User: Which surface of the target does this nanobody cover? The target is a head decoration protein from an unclassified Anaerocolumna, possibly a single domain of it.

Target sequence: MAEVLFHKESEFTPDSLIVSTKIGLITKGAKLAPKQGILKRGSLIGKAADSLYYLTGTKVSDVPTGVTGVLTDDTDTGEATATDPVVTTQYITGDFNRDALYVHETVNLEDYEDELRKLGIFMQNTIN

Starting nanobody: EVQLVESGGGLVQAGGSLRLSCVASGITLVNFGLAWYRQPPGNERDWVATIFLKKTYYADSVKGRFTVSRDNAKNTLYLQMNSLEPEDTATYYCWDQNRDIWGQGTLVTVSS

In silico complex, binder last:
Amino acid sequence: MAEVLFHKESEFTPDSLIVSTKIGLITKGAKLAPKQGILKRGSLIGKAADSLYYLTGTKVSDVPTGVTGVLTDDTDTGEATATDPVVTTQYITGDFNRDALYVHETVNLEDYEDELRKLGIFMQNTIN
Amino acid sequence: EVQLVESGGGLVQAGGSLRLSCVASGITLVNFGLAWYRQPPGNERDWVATIFLKKTYYADSVKGRFTVSRDNAKNTLYLQMNSLEPEDTATYYCWDQNRDIWGQGTLVTVSS
Repeated sequence: MAEVLFHKESEFTPDSLIVSTKIGLITKGAKLAPKQGILKRGSLIGKAADSLYYLTGTKVSDVPTGVTGVLTDDTDTGEATATDPVVTTQYITGDFNRDALYVHETVNLEDYEDELRKLGIFMQNTIN
Repeated sequence: EVQLVESGGGLVQAGGSLRLSCVASGITLVNFGLAWYRQPPGNERDWVATIFLKKTYYADSVKGRFTVSRDNAKNTLYLQMNSLEPEDTATYYCWDQNRDIWGQGTLVTVSS
């Protein structure tokens, strides 16, 4: 009886993206452009001049997309035939596990760390 | 209060030069997602130049004539415009893409 209750208490799933709430989590809406596949919770995203949001580093009109925030939820933007943007949310500041942050495959997340800190987006290492 | 303020616009003869400034207050500009756009009279807002990390990017119409740069100590984005043409006449805006903040714009008029 008591051992079963202890096991149930240990079954909750901690958040792997958010490391600490000492830095307030502030969210904002984001309208993701279609055709980016499934973007994971923890993807860095930025707004392009077309007012749509893209995975950070995605080139829109030959210009790589910067960072406005961190995607809050896994979001399916569709494949090559998708036409509709997808509304979601982003954290615009926070204290995040760097192993759970993602960027476009053509860029290196480490290149962004100093500038992300200036935006209030903090990358933390985890112990293996 | 967070804001971007452009300055340096004005009337200039074709072939002349101007340097635009965009001063940020209430935030620290970062080295990516900083851009200049322009809106010619009666037209849509067009991209001019962008700083992204260590690289600069330019619209074809301004390559070789315009230079975007930044002064971290002054928290300022610059646009040096040389060999100006009447088609460069527009209101010029700076944009911090990362915070989605636009300046109010500065008018550049290039006369022939």

Reply: It covers a helical patch running from target Asp111 to Leu119, the neighboring stretch from Val63 to Val67, and an edge around Lys47. Numbering is sequential along each chain, with no antibody scheme. All structures and effects on binding here are computed, so they are plausible estimates rather than measurements.

User: Each round edits the best design so far, the parent. What comes of T50Y in CDR2, where Thr50 rests against target Val63?

Reply: The modelled interface deteriorates, so Thr50 stays. Tyr50 keeps the Val63 contact and reaches target Pro64, hydrogen bonding to its backbone, but binder Phe52 loses target Thr65. The added ring may crowd its neighbor.

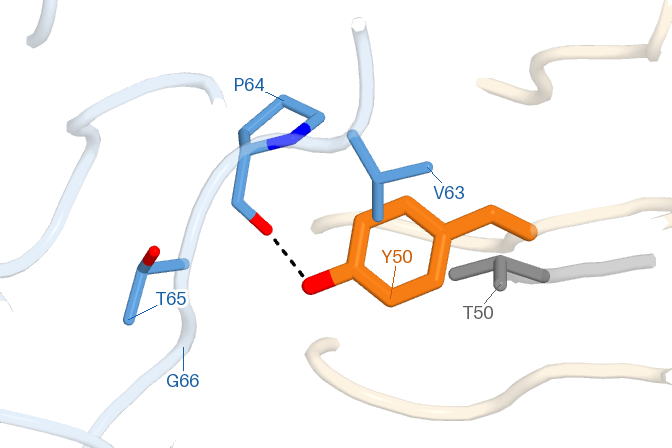
T50Y beside target Val63 and Pro64, with the old side chain gray, the new one orange and target residues blue. Only one of the repeated predictions is pictured each time, with dashes for its possible hydrogen bonds; some don't hold up in repeat predictions, and the text doesn't count them.

User: What about V30T with F52M? Val30 in CDR1 touches target Glu115, Lys118 and Leu119, while Phe52 in CDR2 covers target Pro64, Thr65, Gly66 and Tyr112.

Reply: Predicted binding is essentially unchanged, and the parent is retained. Thr30 gives up Glu115 and Met52 gives up Tyr112, with their other contacts intact. Threonine's valine-like shape and methionine's flexible, nonpolar chain may make them passable substitutes.

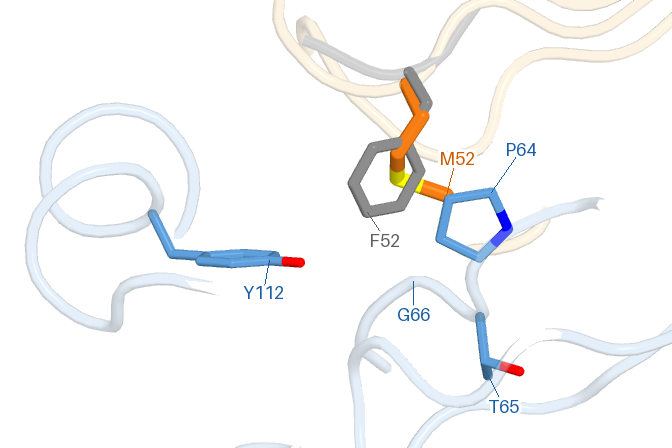
F52M with target Pro64, Thr65, Gly66 and Tyr112.

User: And V30I, N31S and F32L, all in CDR1? Val30 sits on the target helix, Asn31 hydrogen bonds to target Glu115, and Phe32 lies among target Gly66, Val67, Tyr112, Glu115 and Leu119.

Reply: This is expected to be a weaker binder and is dropped. The nanobody cannot be placed reliably on the target, so there are no contacts to explain the result or single out an edit.

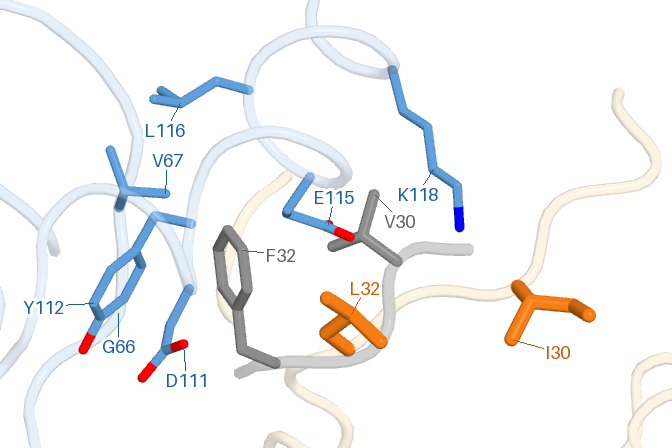
F32L and V30I near target Val67, Tyr112, Glu115 and Lys118.

User: In CDR3, Gln97 leans on target Lys47 and hydrogen bonds to its backbone. What does Q97H do?

Reply: It is predicted to diminish binding sharply, and the parent stands. No dependable binding geometry emerges. A rigid ring may fit poorly where the slender glutamine lies, though that is conjecture.

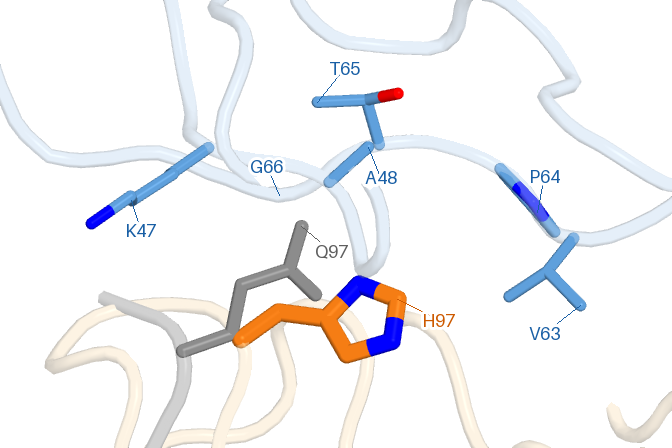
Q97H near target Lys47, Ala48, Thr65 and Gly66.

User: How does R99K fare, given that Arg99 in CDR3 lies against target Leu119?

Reply: The modelled interface deteriorates, so arginine remains. Lys99 finds no lasting contact, and binder Asn31 loses a hydrogen bond to target Glu115. Since the charge is preserved, arginine's reach and broad, flat tip are probably what matter.

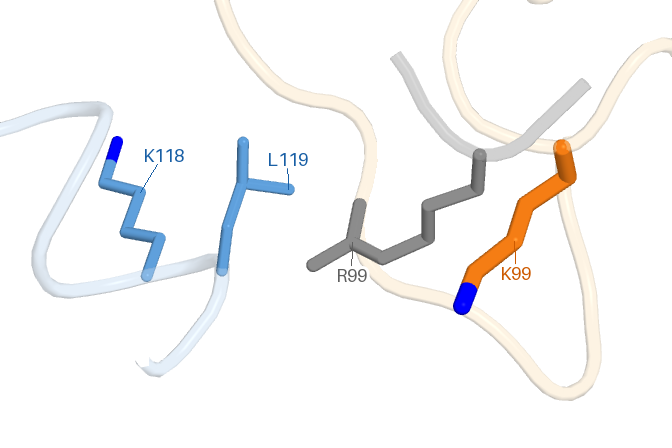
R99K beside target Lys118 and Leu119.

User: Thr28 in CDR1 only grazes target Lys118. What happens with T28E?

Reply: The edit is predicted to boost binding, and this design becomes the parent. Glu28 lies against Lys118 and forms a salt bridge with it, a pairing of opposite charges that likely explains the gain. Elsewhere, binder Phe32 trades target Leu119 for Leu116, binder Phe52 gains target Val107, and binder Asn31 keeps only its backbone hydrogen bond to target Glu115.

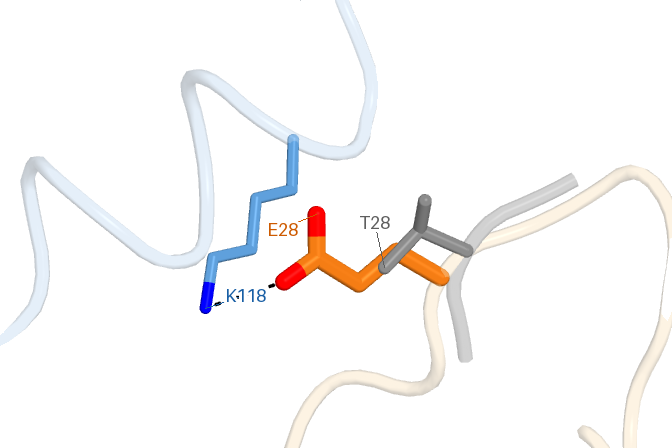
T28E beside target Lys118.

User: What of N31V with Q97S? Asn31 has that backbone bond, while Gln97 now touches target Thr65 and hydrogen bonds to the backbones of target Lys47 and Gly66.

Reply: The modelled interface improves, and both edits are carried forward. Val31 preserves the backbone bond and nestles against target Tyr112 and Glu115, while binder framework residue Arg70 gains a salt bridge to Glu115. Ser97 merely brushes the target, so glutamine's hydrogen bonds appear dispensable. Valine's nonpolar contact with the helix may help, but neither edit is tested alone.

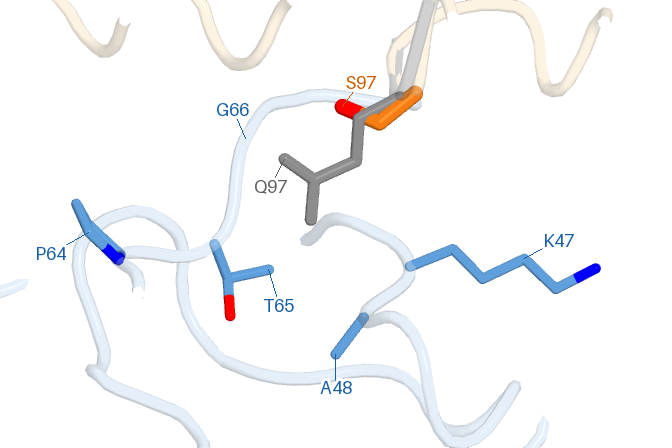
Q97S near target Lys47, Thr65 and Gly66.

User: How about V30L with L53V? Val30 meets target Glu115, Lys118 and Leu119, and Leu53 in CDR2 meets target Val107 and Tyr112.

Reply: A much weaker binder is expected, and neither edit is kept. Leu30 touches the same residues, while the shorter Val53 retains only Tyr112. Binder Val31, Phe32 and Phe52 lose target Tyr112, Leu116 and Gly57, respectively, suggesting that the loops sit differently.

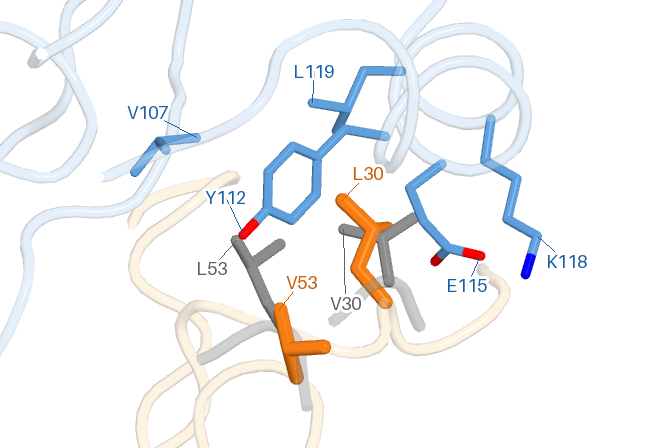
V30L and L53V with target Val107, Tyr112, Glu115, Lys118 and Leu119.

User: And V30L alone, starting from those same helix contacts?

Reply: The modelled interface again deteriorates badly, so Val30 stays. Leu30 keeps valine's partners, but the same losses recur at binder positions 31, 32 and 52, despite gains that include a salt bridge from binder Glu28 to target Lys118. This edit is therefore enough to cause them, perhaps because the longer leucine nudges CDR1 out of its seat on the helix.

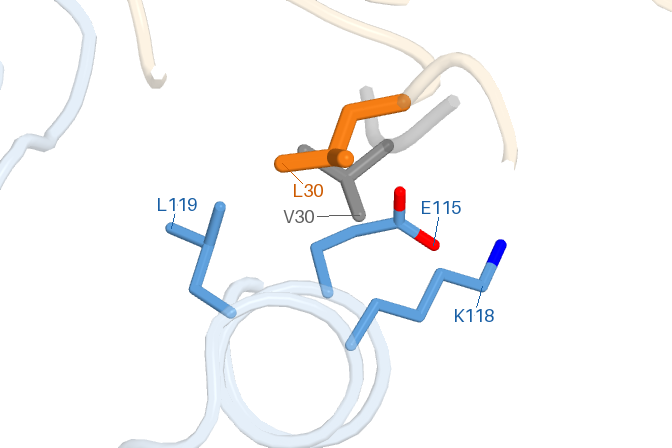
V30L against target Glu115, Lys118 and Leu119.

User: What follows from F32L, L53I and R99L? Phe32 contacts target Val67, Tyr112, Glu115 and Leu116, and Leu53 contacts target Val107 and Tyr112. Arg99 touches target Leu119 and hydrogen bonds to the backbone of target Lys118.

Reply: Together they are predicted to diminish binding greatly, leaving the parent in place. Leu32 keeps the same partners, Ile53 exchanges Val107 for target Asp111, and Leu99 has no stable hold on the target. Losing arginine's contacts is a plausible cost, echoing R99K, but this round cannot apportion blame.

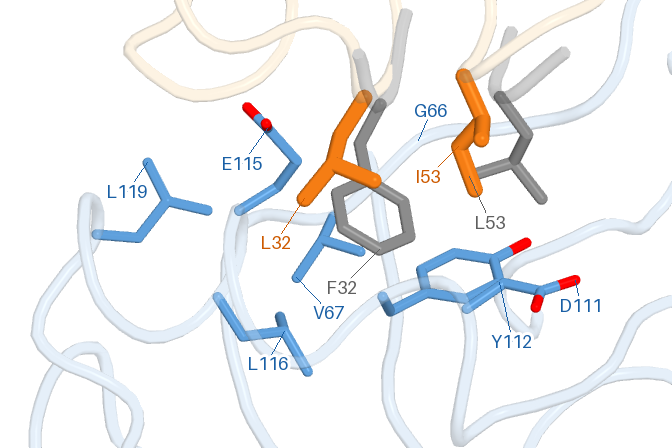
F32L and L53I among target Val67, Asp111, Tyr112, Glu115 and Leu116.

User: Consider F32A, L53V and K54F. Phe32 and Leu53 have those same contacts, and Lys54 in CDR2 just skims target Tyr112. What is the result?

Reply: This design is expected to bind far more weakly and is set aside. Ala32 reaches only Tyr112, Val53 touches target Asp111 and Tyr112, and Phe54 rests on Asp111. Binder Arg70 also loses its salt bridge. Alanine probably leaves the hydrophobic space between target Val67 and the helix underfilled, although the other edits may contribute.

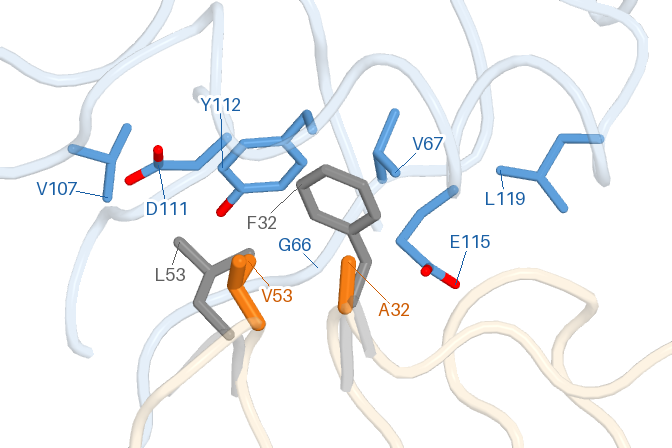
F32A and L53V near target Val67, Val107, Asp111 and Tyr112.

User: What does L53V do by itself, with Leu53 touching target Val107 and Tyr112?

Reply: The modelled interface deteriorates, and the parent is unchanged. Val53 holds Tyr112 but loses Val107. With these neighbors, shortening the side chain seems to sacrifice contact without compensation.

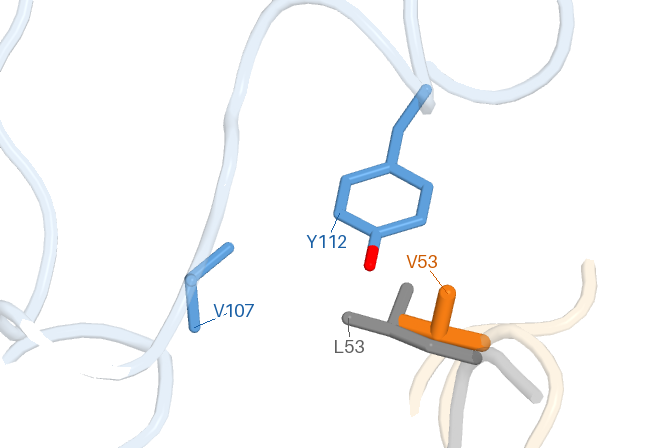
L53V beside target Val107 and Tyr112.

User: And F52L? Phe52 currently spans target Gly57, Pro64, Thr65, Gly66 and Val107.

Reply: It is predicted to diminish binding steeply and is not adopted. Leu52 touches only Pro64. Binder Val31 loses target Tyr112, binder Leu53 loses Val107, and the binder's Arg70 salt bridge disappears. In this parent, the broad ring seems to support the surrounding contacts too.

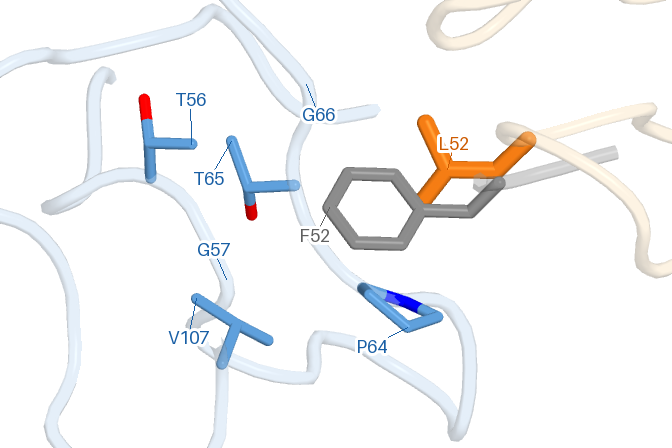
F52L with target Gly57, Pro64, Thr65, Gly66 and Val107.

User: What happens with E28W and R99D? Glu28 rests on target Lys118, while Arg99 hydrogen bonds to that lysine's backbone and touches target Leu119.

Reply: The modelled interface deteriorates, and both edits are discarded. Trp28 still touches Lys118 but offers no opposite charge, while Asp99 makes no persistent contact. Either change could account for the decline.

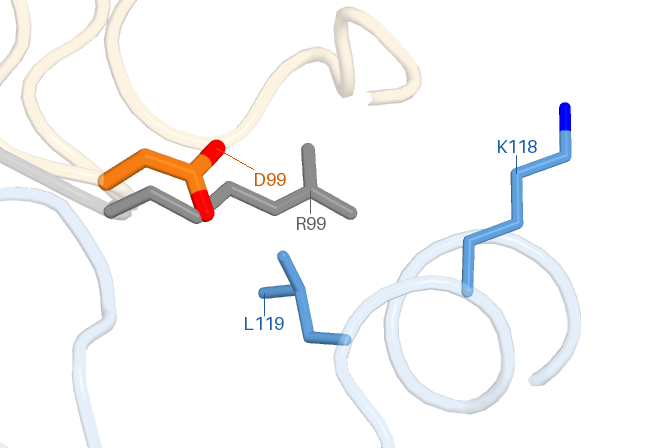
R99D beside target Lys118 and Leu119.

User: What about L29Q, F52W and D100T? Leu29 in CDR1 scarcely reaches target Glu115 and Lys118, Phe52 covers the patch around target Pro64, and Asp100 in CDR3 forms a salt bridge with target Lys47.

Reply: The expectation is a much weaker binder, so the parent continues. The edited nanobody's placement is too uncertain to read contacts from. Extra bulk at 52, lost charge at 100 or a disturbed CDR1 could each be responsible.

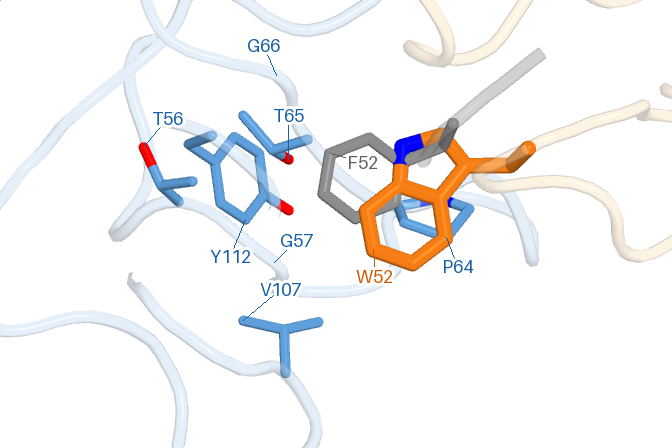
F52W near target Gly57, Pro64, Val107 and Tyr112.

User: How do F32L, F52L and L53V fare together? Phe32 sits between target Val67 and the helix, Phe52 spans the patch around target Pro64, and Leu53 touches target Val107 and Tyr112.

Reply: The modelled interface improves, making this the new parent. Leu32 keeps phenylalanine's partners, adds target Leu119 and forms a backbone-to-backbone hydrogen bond with Val67. Leu52 moves onto Tyr112, Val53 touches target Asp111 and Tyr112, and binder Glu28 regains its salt bridge. F52L and L53V are each unfavorable alone, so their effect appears to depend on the combination. Shrinking all three side chains may let the loops settle closer to the target.

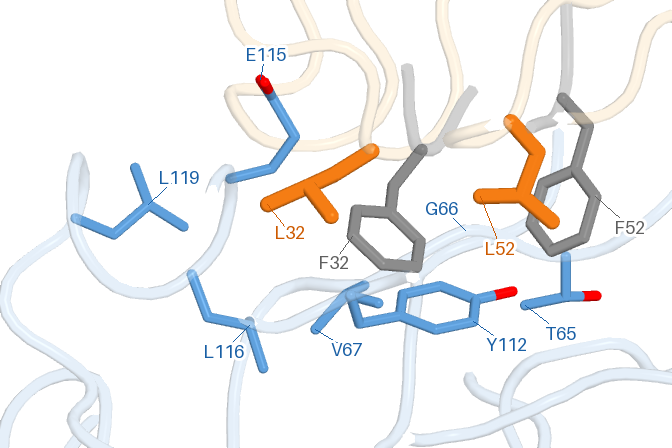
F32L and F52L among target Val67, Tyr112, Glu115, Leu116 and Leu119.

User: What comes of L32F, L52S and D100L? Leu32 and Leu52 have those contacts, and Asp100 pairs with target Lys47.

Reply: These edits are predicted to diminish binding severely and are not kept. Phe32 lacks the backbone bond to target Val67, Ser52 only grazes target Pro64, and Leu100 touches target Lys47 and Thr68 without a salt bridge. Binder Lys55 and Arg70 lose their polar links to target Thr106 and Glu115, respectively. Several losses probably add up.

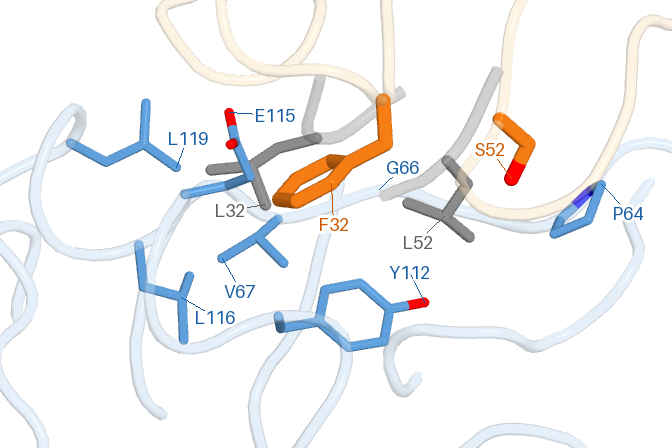
L32F and L52S near target Pro64, Val67, Tyr112 and Glu115.

User: And V30E with D100W? Val30 lies on target Lys118 and Leu119, and Asp100 has its bridge to target Lys47.

Reply: A far weaker binder is expected, and the parent holds. No trustworthy arrangement emerges to show why. Putting a charge against Leu119 and replacing a charge partner with a bulky ring are both plausible costs.

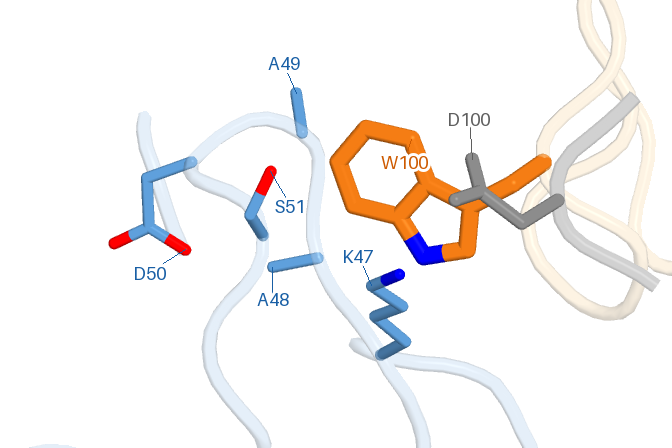
D100W near target Lys47, Ala48 and Ala49.

User: Which design is best overall?

Reply: It carries T28E, N31V, F32L, F52L, L53V and Q97S. Its interface is confidently modelled, and it is expected to be a much stronger binder than the starting nanobody.

Final sequence: EVQLVESGGGLVQAGGSLRLSCVASGIELVVLGLAWYRQPPGNERDWVATILVKKTYYADSVKGRFTVSRDNAKNTLYLQMNSLEPEDTATYYCWDSNRDIWGQGTLVTVSS

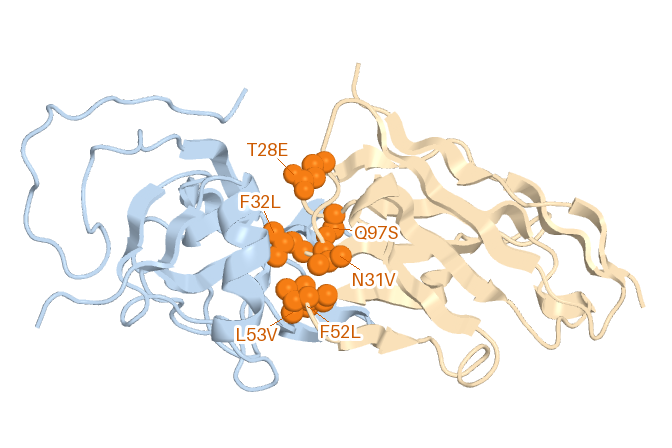
The whole final complex, with the target pale blue, the binder pale orange and side chains that differ from the start as orange spheres.

User: What does this target want from a binder?

Reply: The predictions favor compact nonpolar side chains at the center. Binder Val30 and Val31 lie on the helix, Leu32 fits between the helix and target Val67, and Leu52 and Val53 cover target Tyr112. Positions 32, 52 and 53 are best chosen as a set.

Around that center, they favor complementary charges: binder Glu28, Lys54, Arg70 and Asp100 pair with target Lys118, Asp111, Glu115 and Lys47, respectively. Backbone hydrogen bonds from binder positions 31 and 32 likely help anchor CDR1.

They disfavor leucine at binder position 30, tyrosine at 50, histidine at 97, replacing Arg99, and shrinking 52 or 53 alone. Alanine at 32 and the loss of Asp100 also look unfavorable, though that evidence comes only from combined edits.